# An antibody Fv against an Azospirillaceae helix-turn-helix regulator

The target is a helix-turn-helix transcriptional regulator from Azospirillaceae.

Target sequence: MTVTLTFREAECLRLLAEGEGVKHIAFELGIKPKSVDAYLLRARRKLGAKTSTHAVAVAMSMGLLKP

Starting Fv, numbered sequentially along each chain: VH: QVQLVQSGAEVKKPGSSVKVSCKASGYTFTSHQINWVRQAPGQGLEWMGRILPDSGAADYNGKFKGRVTITADKSTSTAYMELSSLRSEDTAVYYCARLYDPDYYFDYWGQGTLVTVSS VL: DIVMTQTPLSLPVTPGEPASISCRSSKSLVVLIGVTALYWYLQKPGQSPQLLIYQVSNRASGVPDRFSGSGSGTDFTLKISRVEAEDVGVYYCAQAYSKPYTFGGGTKVEIK

Co-folded model of the target and the binder:
């Protein structure tokens, strides 16, 4: 199954992988923390992950993210 | 139908200020950012800044050196852009645009407001 | 600020023939592999700009398939396979990678 993240899903996931918390991601992107949570939820569902932390690991294994 | 309707054309003198309005309809006003982009005659597009109408938070292009203030009134679903200390090079058409956040593009634009700065 | 350089500035075309517009960014626009913050807008005469292509190659709703985008990193191309009279206007590339968001200088496509 091919995974296609939206722009915001990709940004939220990358910043999370860089160690940013949800509130800091929200501030950087100019969106609400609830929106960050929603984008991360959509990203982890597309990746077949149960948590956002798991989603980062899956994205790295798929080559979408680099360490 | 999503619609962004801007205030009418203005003629201003150097040193004065202008405040352009952008009234949104057809969607929940607080659900999308409003961005402002200008276009001088015969020139390209220039991003000025944006506002998050729900919180009132705004970000600006530093090129304008604090001359731009962007605000929103939730009760009237209207965004405003005020440009102060006007110069002749500020003569332009000013657009408001709604951001489609997931893929981060401007999906609806106002009709534009011509601001002419002349002595 | 990320500089967006478009060429050509003016592109007179014969109807039915292809057109190609180049856009180069001063920095990579890659957010994540498969997601690149490069956009194309069209401003038809007397109109506000409208979205054509988002994230390099995705056509916006209602955009004909004669429009295609390609590129990677810092080099991008918009192609029109067969130009029609309704395609006249000024084409802008834009980046949304970092603030301030910036546009290319524009390419005016006109019928010769």
């Amino acid at each position: 199954m091919t995974v296609t993240l939206t722009f915001r899903e990709a940004e939220c996931l990358r910043l999370l992988a860089e160690g940013e918390g949800v509130k800091h991601i929200a501030f950087e992107l100019g969106i609400k923390p609830k929106s960050v949570d929603a984008y991360l939820l959509r990203a982890r569902r597309k990746l077949g992950a149960k948590t956002s932390t798991h989603a980062v690991a899956v994205a790295m294994s798929m080559g979408l993210l680099k360490p | 139908q999503v619609q962004l309707v801007q205030s009418g054309a203005e003629v201003k003198k150097p040193g004065s200020s202008v405040k352009v309005s952008c009234k949104a309809s057809g969607y929940t006003f607080t659900s999308h950012q409003i961005n402002w982009v200008r276009q001088a005659p015969g020139q390209g597009l220039e991003w000025m800044g944006r506002i998050l109408p729900d919180s009132g938070a705004a970000d600006y292009n530093g090129k304008f050196k604090g001359r731009v203030t962007i605000t929103a009134d939730k009760s009237t679903s209207t965004a405003y852009m005020e440009l102060s200390s006007l110069r002749s090079e500020d003569t332009a058409v000013y657009y408001c645009a709604r951001l489609y956040d997931p893929d981060y593009y401007f999906d609806y634009w106002g009709q534009g407001t011509l601001v002419t700065v002349s002595s | 600020d990320i500089v967006m350089t478009q060429t050509p500035l003016s592109l007179p075309v014969t109807p039915g023939e292809p057109a190609s517009i180049s856009c180069r960014s001063s920095k990579s626009l890659v957010v994540l592999i498969g997601v690149t913050a490069l956009y194309w807008y069209l401003q038809k005469p007397g109109q506000s700009p409208q979205l054509l292509i988002y994230q390099v190659s995705n056509r916006a709703s209602g955009v004909p398939d004669r429009f295609s985008g390609s590129g990677s990193g810092t080099d991008f191309t918009l192609k029109i396979s067969r130009v029609e009279a309704e395609d006249v206007g000024v084409y802008y590339c834009a980046q949304a990678y970092s603030k301030p968001y910036t546009f290319g200088g524009g390419t005016k496509v006109e019928i010769k």

Every structure and effect on binding described here is a computed estimate, and none has been measured.

## CDR-L1 and CDR-H3

The mutant with L:V31I and L:L32F comes out ahead of the starting design in the prediction. H: and L: mark the binder's heavy and light chains; unprefixed residues belong to the target. In CDR-L1, L:Ile31 keeps the valine's packing against Phe7, Ala10 and Glu11 but loses a backbone hydrogen bond to Arg14. L:Phe32 still meets Ala10, Leu64 and Leu65, and also reaches Leu5, Leu13 and Ala59. Fuller coverage of this hydrophobic patch may help, though neither replacement can be credited alone. This mutant becomes the template, the best design so far, on which further replacements are made.

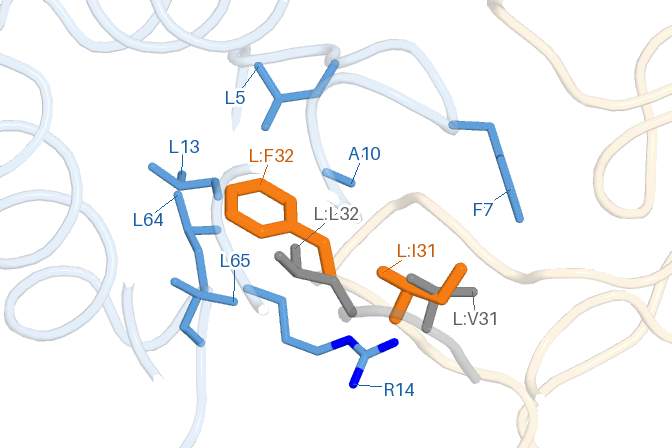
L:V31I and L:L32F near Phe7, Ala10, Leu64 and Leu65, with old side chains gray, new ones orange and target residues blue. Throughout, dashed lines are the polar contacts of just the one model drawn; only those that persist from model to model count as bonds in the text.

H:D101N with L:I31A comes out behind the template, with no reliable pose predicted. In the template, H:Asp101 of CDR-H3 forms a salt bridge with Arg8 and a hydrogen bond to Tyr39. Asparagine removes the charge while alanine shrinks a packing side chain, and either could be responsible.

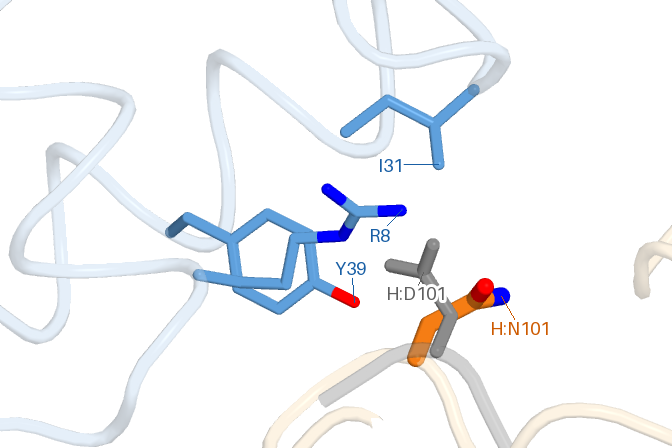
H:D101N near Arg8, Ile31 and Tyr39.

Pairing L:F32M with L:A37I leaves the prediction about level. Methionine holds Leu5, Ala10, Leu64 and Leu65 but misses Leu13 and Ala59, while L:Ile37 lies against Phe7 as alanine did. The patch appears to accept a flexible nonpolar side chain, and the template is unchanged.

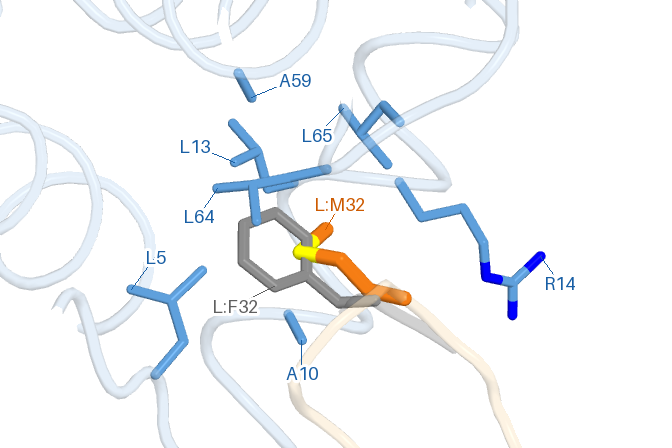
L:F32M near Leu5, Ala10, Leu13 and Leu64.

H:D103Q and L:Y101R together come out ahead and enter the template. H:Gln103 retains the hydrogen bond to the Phe7 backbone, and its longer side chain adds packing on Thr6. In CDR-L3, L:Arg101 replaces a tyrosine that had no stable contact and lands near Arg8, a normally unfavorable pairing of like charges. The Thr6 contact and a new hydrogen bond from L:Tyr97 to Arg14 may outweigh that cost.

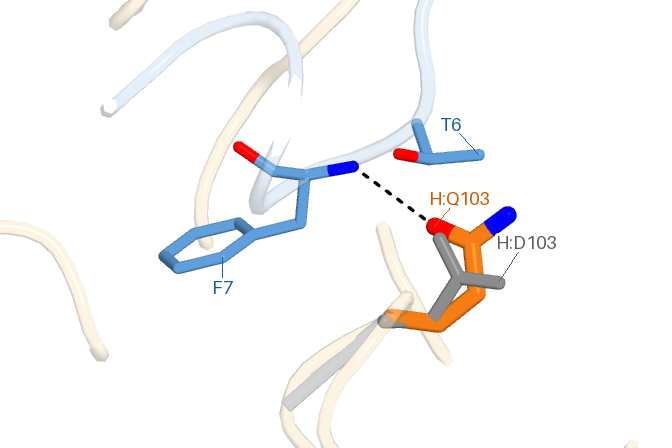
H:D103Q beside Thr6 and Phe7.

A mutant carrying H:L99G and L:F32L falls far behind, and the model cannot place it with confidence. H:Leu99 only grazes Arg8, but glycine at the base of CDR-H3 could loosen the loop. Leucine already occupied L:32 in the starting design, so suspicion falls mainly on the glycine.

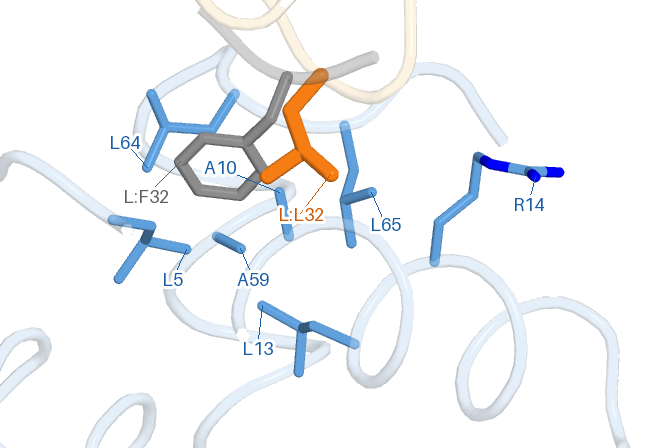
L:F32L near Leu5, Ala10, Leu13 and Leu65.

## The heavy-chain edge and nearby light-chain loops

H:R50L with H:D101E also comes out far behind. H:Glu101 preserves the salt bridge to Arg8 but loses the packing there and the hydrogen bond to Tyr39. In CDR-H2, leucine gives up the arginine's faint contact with Phe27 through Gly30, and the hydrogen bonds from H:Gln33 to the Leu29 and Gly30 backbone disappear. Keeping the charge pair is evidently not enough, though the two replacements cannot be separated.

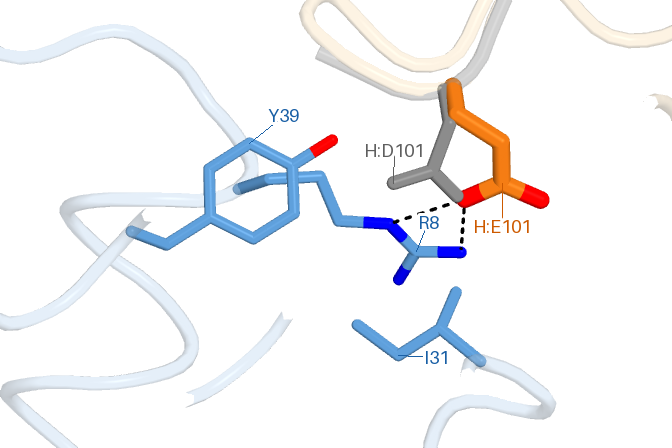
H:D101E near Arg8, Ile31 and Tyr39.

On its own, H:Q33F puts the design behind in the prediction. This CDR-H1 position trades its hydrogen bonds to Leu29 and Gly30 for packing on Gly30 and Ile31, and H:Leu52 loses contact with Ile31. The exposed backbone where the target's helix ends seems better served by an amide than by a ring.

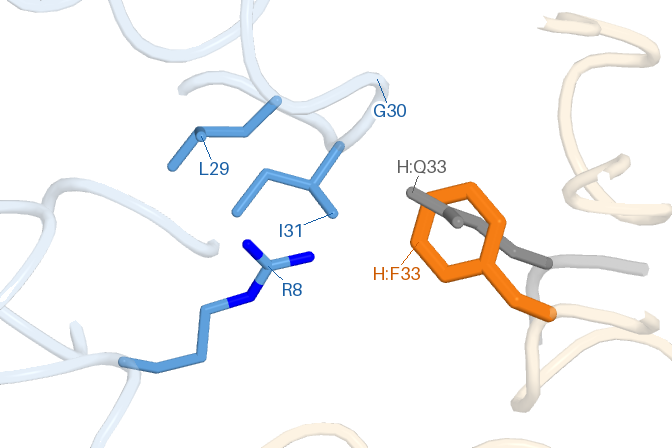
H:Q33F beside Leu29, Gly30 and Ile31.

L:F32I comes out roughly even, so phenylalanine stays. Isoleucine covers Leu5, Ala10 and Leu65 without reaching Leu13, Ala59 or Leu64, which suggests those further contacts add little.

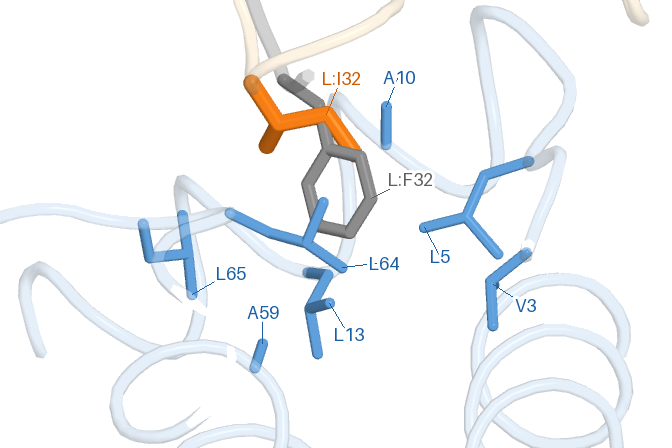
L:F32I near Leu5, Ala10, Leu64 and Leu65.

The triple mutant H:Q33K, H:R50L and L:I31D ends up far behind, without a dependable pose. It swaps the glutamine that bonds to the target's backbone for a longer, charged residue, removes the neighboring arginine, and puts a carboxylate where isoleucine met nonpolar Phe7 and Ala10. Any of these could be costly.

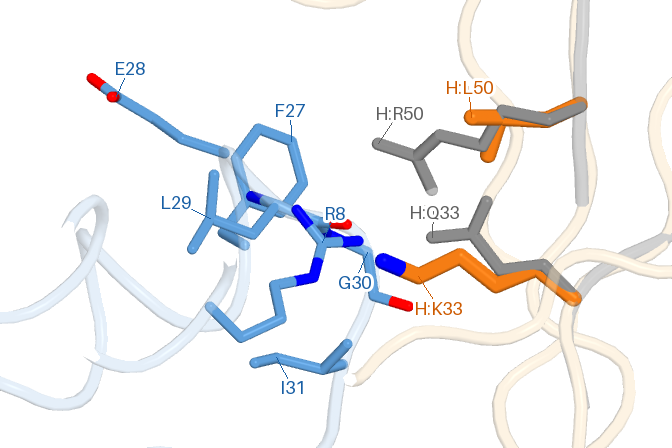
H:Q33K and H:R50L, laid onto the template's pose, near Phe27, Glu28, Leu29 and Gly30.

With H:A57S, the prediction comes out ahead, and the serine is carried forward. Alanine at this CDR-H2 position had no lasting contact, and serine merely brushes Phe27. Elsewhere, L:Lys99 gains a hydrogen bond to the Glu28 backbone. The benefit may be indirect, as the serine's own contact hardly explains it.

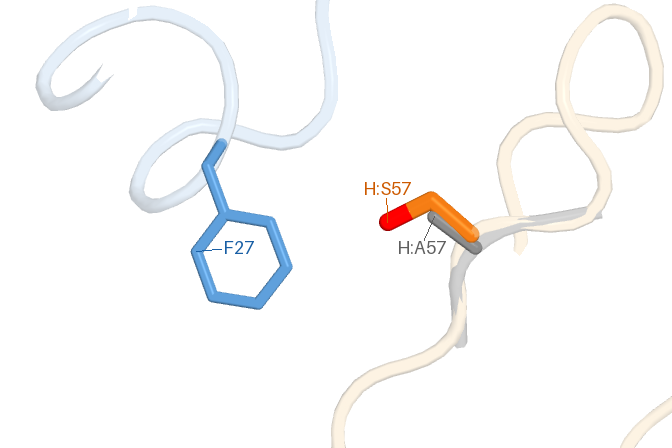
H:A57S near Phe27.

L:A60L makes no real difference to the prediction and is not kept. Neither side chain engages the target from this part of CDR-L2. The L:Lys99 bond to Glu28 disappears without evident cost, so that bond alone is unlikely to matter much.

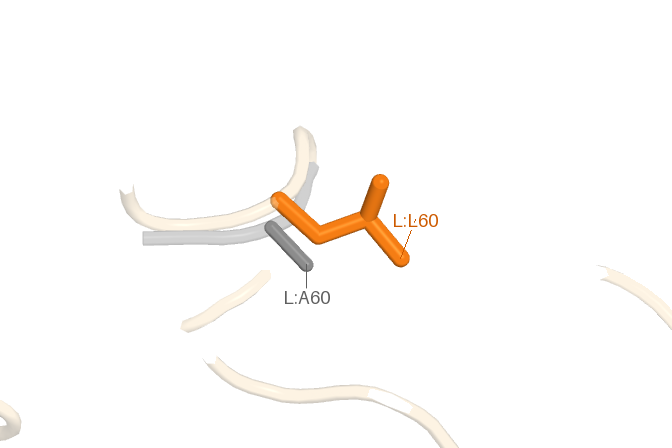
L:A60L, with no target residue close enough to draw.

## Around Arg8, Glu11 and Arg14

The single replacement L:I31W drops the mutant far behind. Tryptophan packs against Ala10, Glu11 and Arg14, as isoleucine does in the current template, and adds a backbone hydrogen bond to Arg14. However, L:Ile33 loses its backbone bond with Leu64, L:Gln55 leaves Phe7, and H:Arg50 loses a bond to the Phe27 backbone. The bulky ring probably shifts the fit of the whole interface.

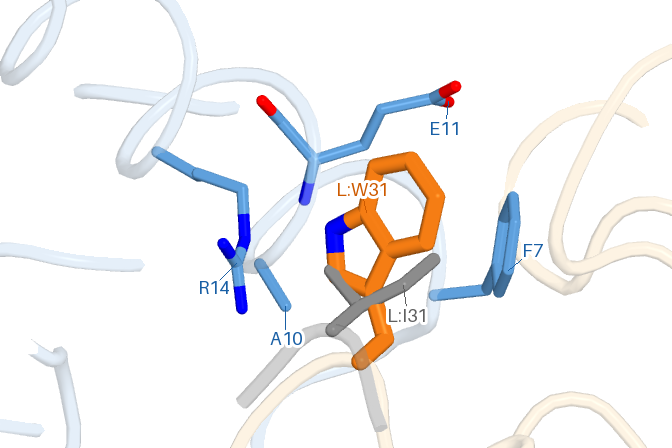
L:I31W beside Phe7, Ala10, Glu11 and Arg14.

H:D101I, also alone, comes out far behind and yields no trustworthy pose. Isoleucine can neither pair with the charge of Arg8 nor hydrogen-bond to Tyr39, so this is the clearest sign that the site needs the aspartate's polar chemistry.

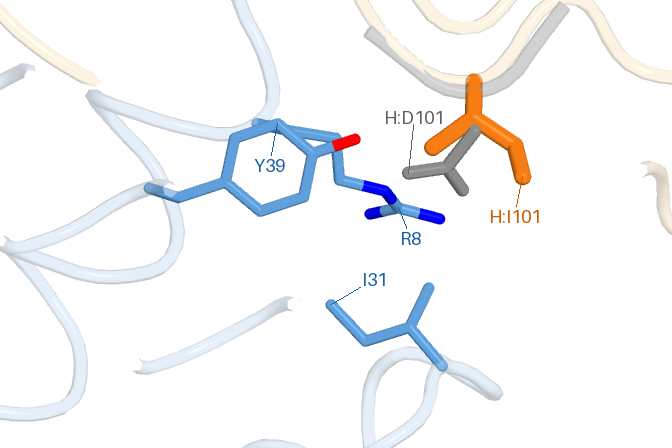
H:D101I near Arg8, Ile31 and Tyr39.

Combining H:R50M with L:I31K leaves the design far behind. Methionine cannot make the arginine's hydrogen bond to the Phe27 backbone. L:Lys31 forms a salt bridge with Glu11, but sits close to positively charged Arg14 and no longer packs on Ala10. The new charge pair apparently fails to offset the combined losses.

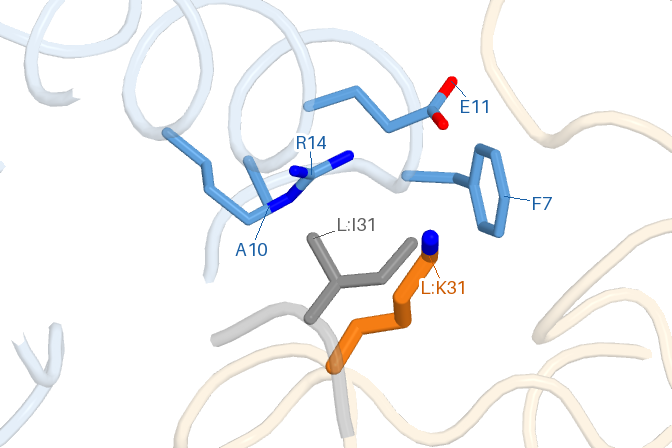
L:I31K near Phe7, Ala10, Glu11 and Arg14.

H:D101N, L:Y39F and L:Y97F together come out far behind as well. H:Asn101 hydrogen-bonds to Arg8 and Tyr39, but the salt bridge is gone. L:Phe39 packs on Phe7, which the tyrosine only skimmed, while L:Phe97 lacks the hydroxyl that bonded to Arg14. Losing the charge is a plausible cause, although it is not isolated here.

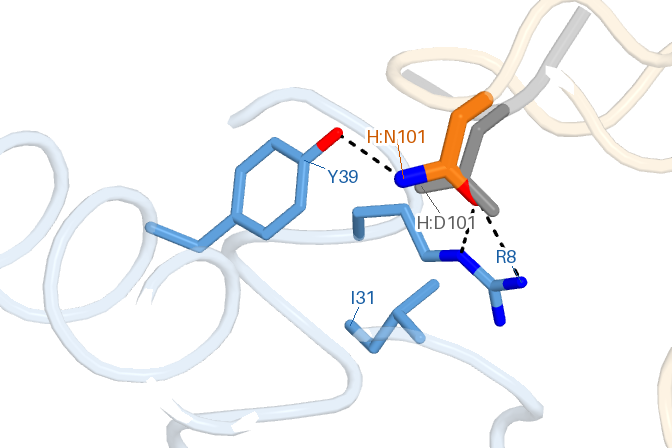
H:D101N beside Arg8, Ile31 and Tyr39.

## The polar rim and the tip of CDR-L1

The mutant with H:S31D, H:P102N and L:Q55I comes out ahead in the prediction and becomes the template. In CDR-H1, H:Asp31 forms a salt bridge with Lys32, where serine had no settled contact. H:Asn102 keeps the proline's backbone bonds with Phe7 and Arg8, adds hydrogen bonds to Thr6, Tyr39 and Arg42, and packs on Thr6 and Tyr39. L:Ile55 rests against Phe7 as glutamine did, now with a wholly nonpolar side chain. Each suits its surroundings, but their shares of the gain are unknown.

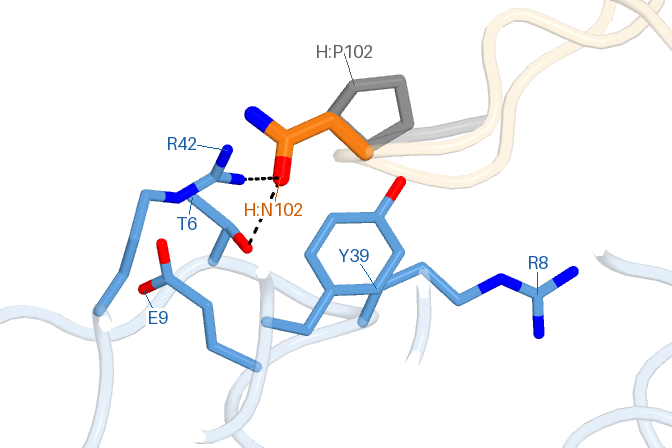
H:P102N among Thr6, Arg8, Tyr39 and Arg42.

Bringing in H:D59Y, L:F32Y and L:V35F sets the design far behind, with no confident placement. H:Asp59 had no consistent contact to lose. L:Tyr32 brings a hydroxyl to the hydrophobic patch, and L:Phe35 adds bulk where valine fitted against Leu5 and Ala10. Crowding or a buried polar group could be the cause.

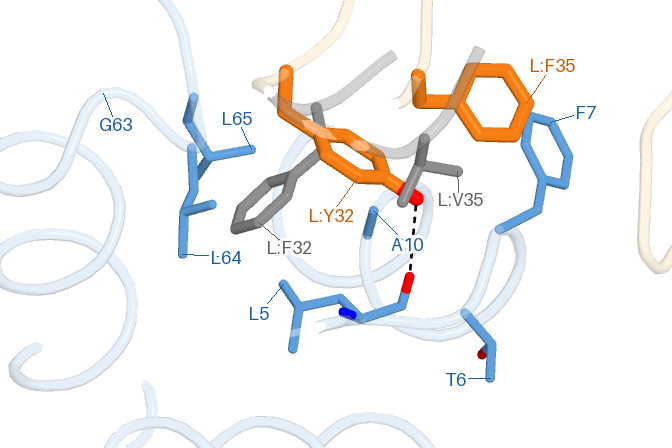
L:F32Y and L:V35F near Leu5, Phe7, Ala10 and Leu65.

L:F32L by itself comes out about level, and the template stands. Leucine retains Leu5, Ala10 and Leu65 while giving up Leu13, Ala59 and Leu64, and L:Ile31 gains a backbone hydrogen bond to Arg14. The ring thus looks dispensable, which points further to H:L99G as the problem in the earlier pair.

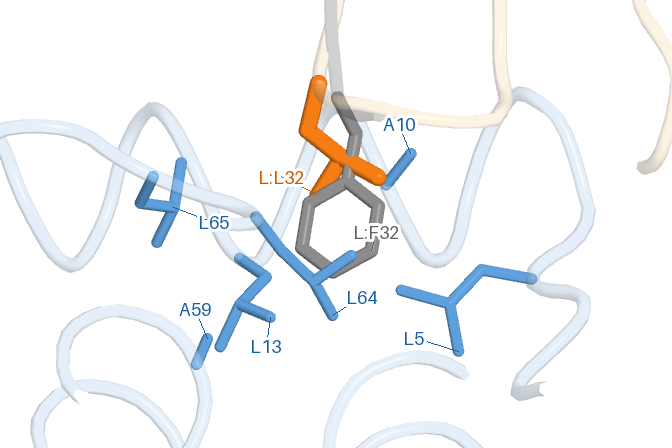
L:F32L near Leu5, Ala10, Leu64 and Leu65.

## What the target wants from a binder

The best design overall carries H:S31D, H:A57S, H:P102N, H:D103Q, L:V31I, L:L32F, L:Q55I and L:Y101R. It comes out far ahead of the start in the prediction, with a confidently modelled interface.

Final Fv: VH: QVQLVQSGAEVKKPGSSVKVSCKASGYTFTDHQINWVRQAPGQGLEWMGRILPDSGSADYNGKFKGRVTITADKSTSTAYMELSSLRSEDTAVYYCARLYDNQYYFDYWGQGTLVTVSS VL: DIVMTQTPLSLPVTPGEPASISCRSSKSLVIFIGVTALYWYLQKPGQSPQLLIYIVSNRASGVPDRFSGSGSGTDFTLKISRVEAEDVGVYYCAQAYSKPRTFGGGTKVEIK

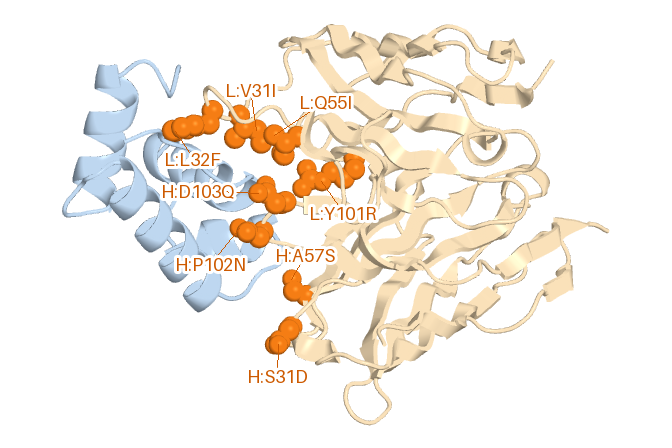
The final complex, with the target pale blue, the binder pale orange and side chains that differ from the start as orange spheres.

The predictions favor a polar CDR-H3 against Thr6, Arg8, Tyr39 and Arg42. Aspartate at H:101 appears central, since every mutant replacing it falls behind. Asparagine at H:102 and glutamine at H:103 extend the contacts, though both arrived alongside other replacements. H:Tyr104 packs on Phe7 and Arg8.

On the hydrophobic surface formed by Leu5, Phe7, Ala10, Leu64 and Leu65, they favor nonpolar light-chain residues: a medium, branched one such as isoleucine at L:31, and phenylalanine, leucine, isoleucine or probably methionine at L:32. Along Phe27 through Lys32, they favor glutamine at H:33 and serine at H:57, and probably arginine at H:50 and aspartate at H:31.

They argue against tryptophan at L:31, phenylalanine at H:33 and isoleucine at H:101, each tested alone. On the weaker evidence of combined replacements, they also discourage a charge at L:31, a nonpolar residue at H:50, glycine at H:99, and tyrosine at L:32 together with phenylalanine at L:35.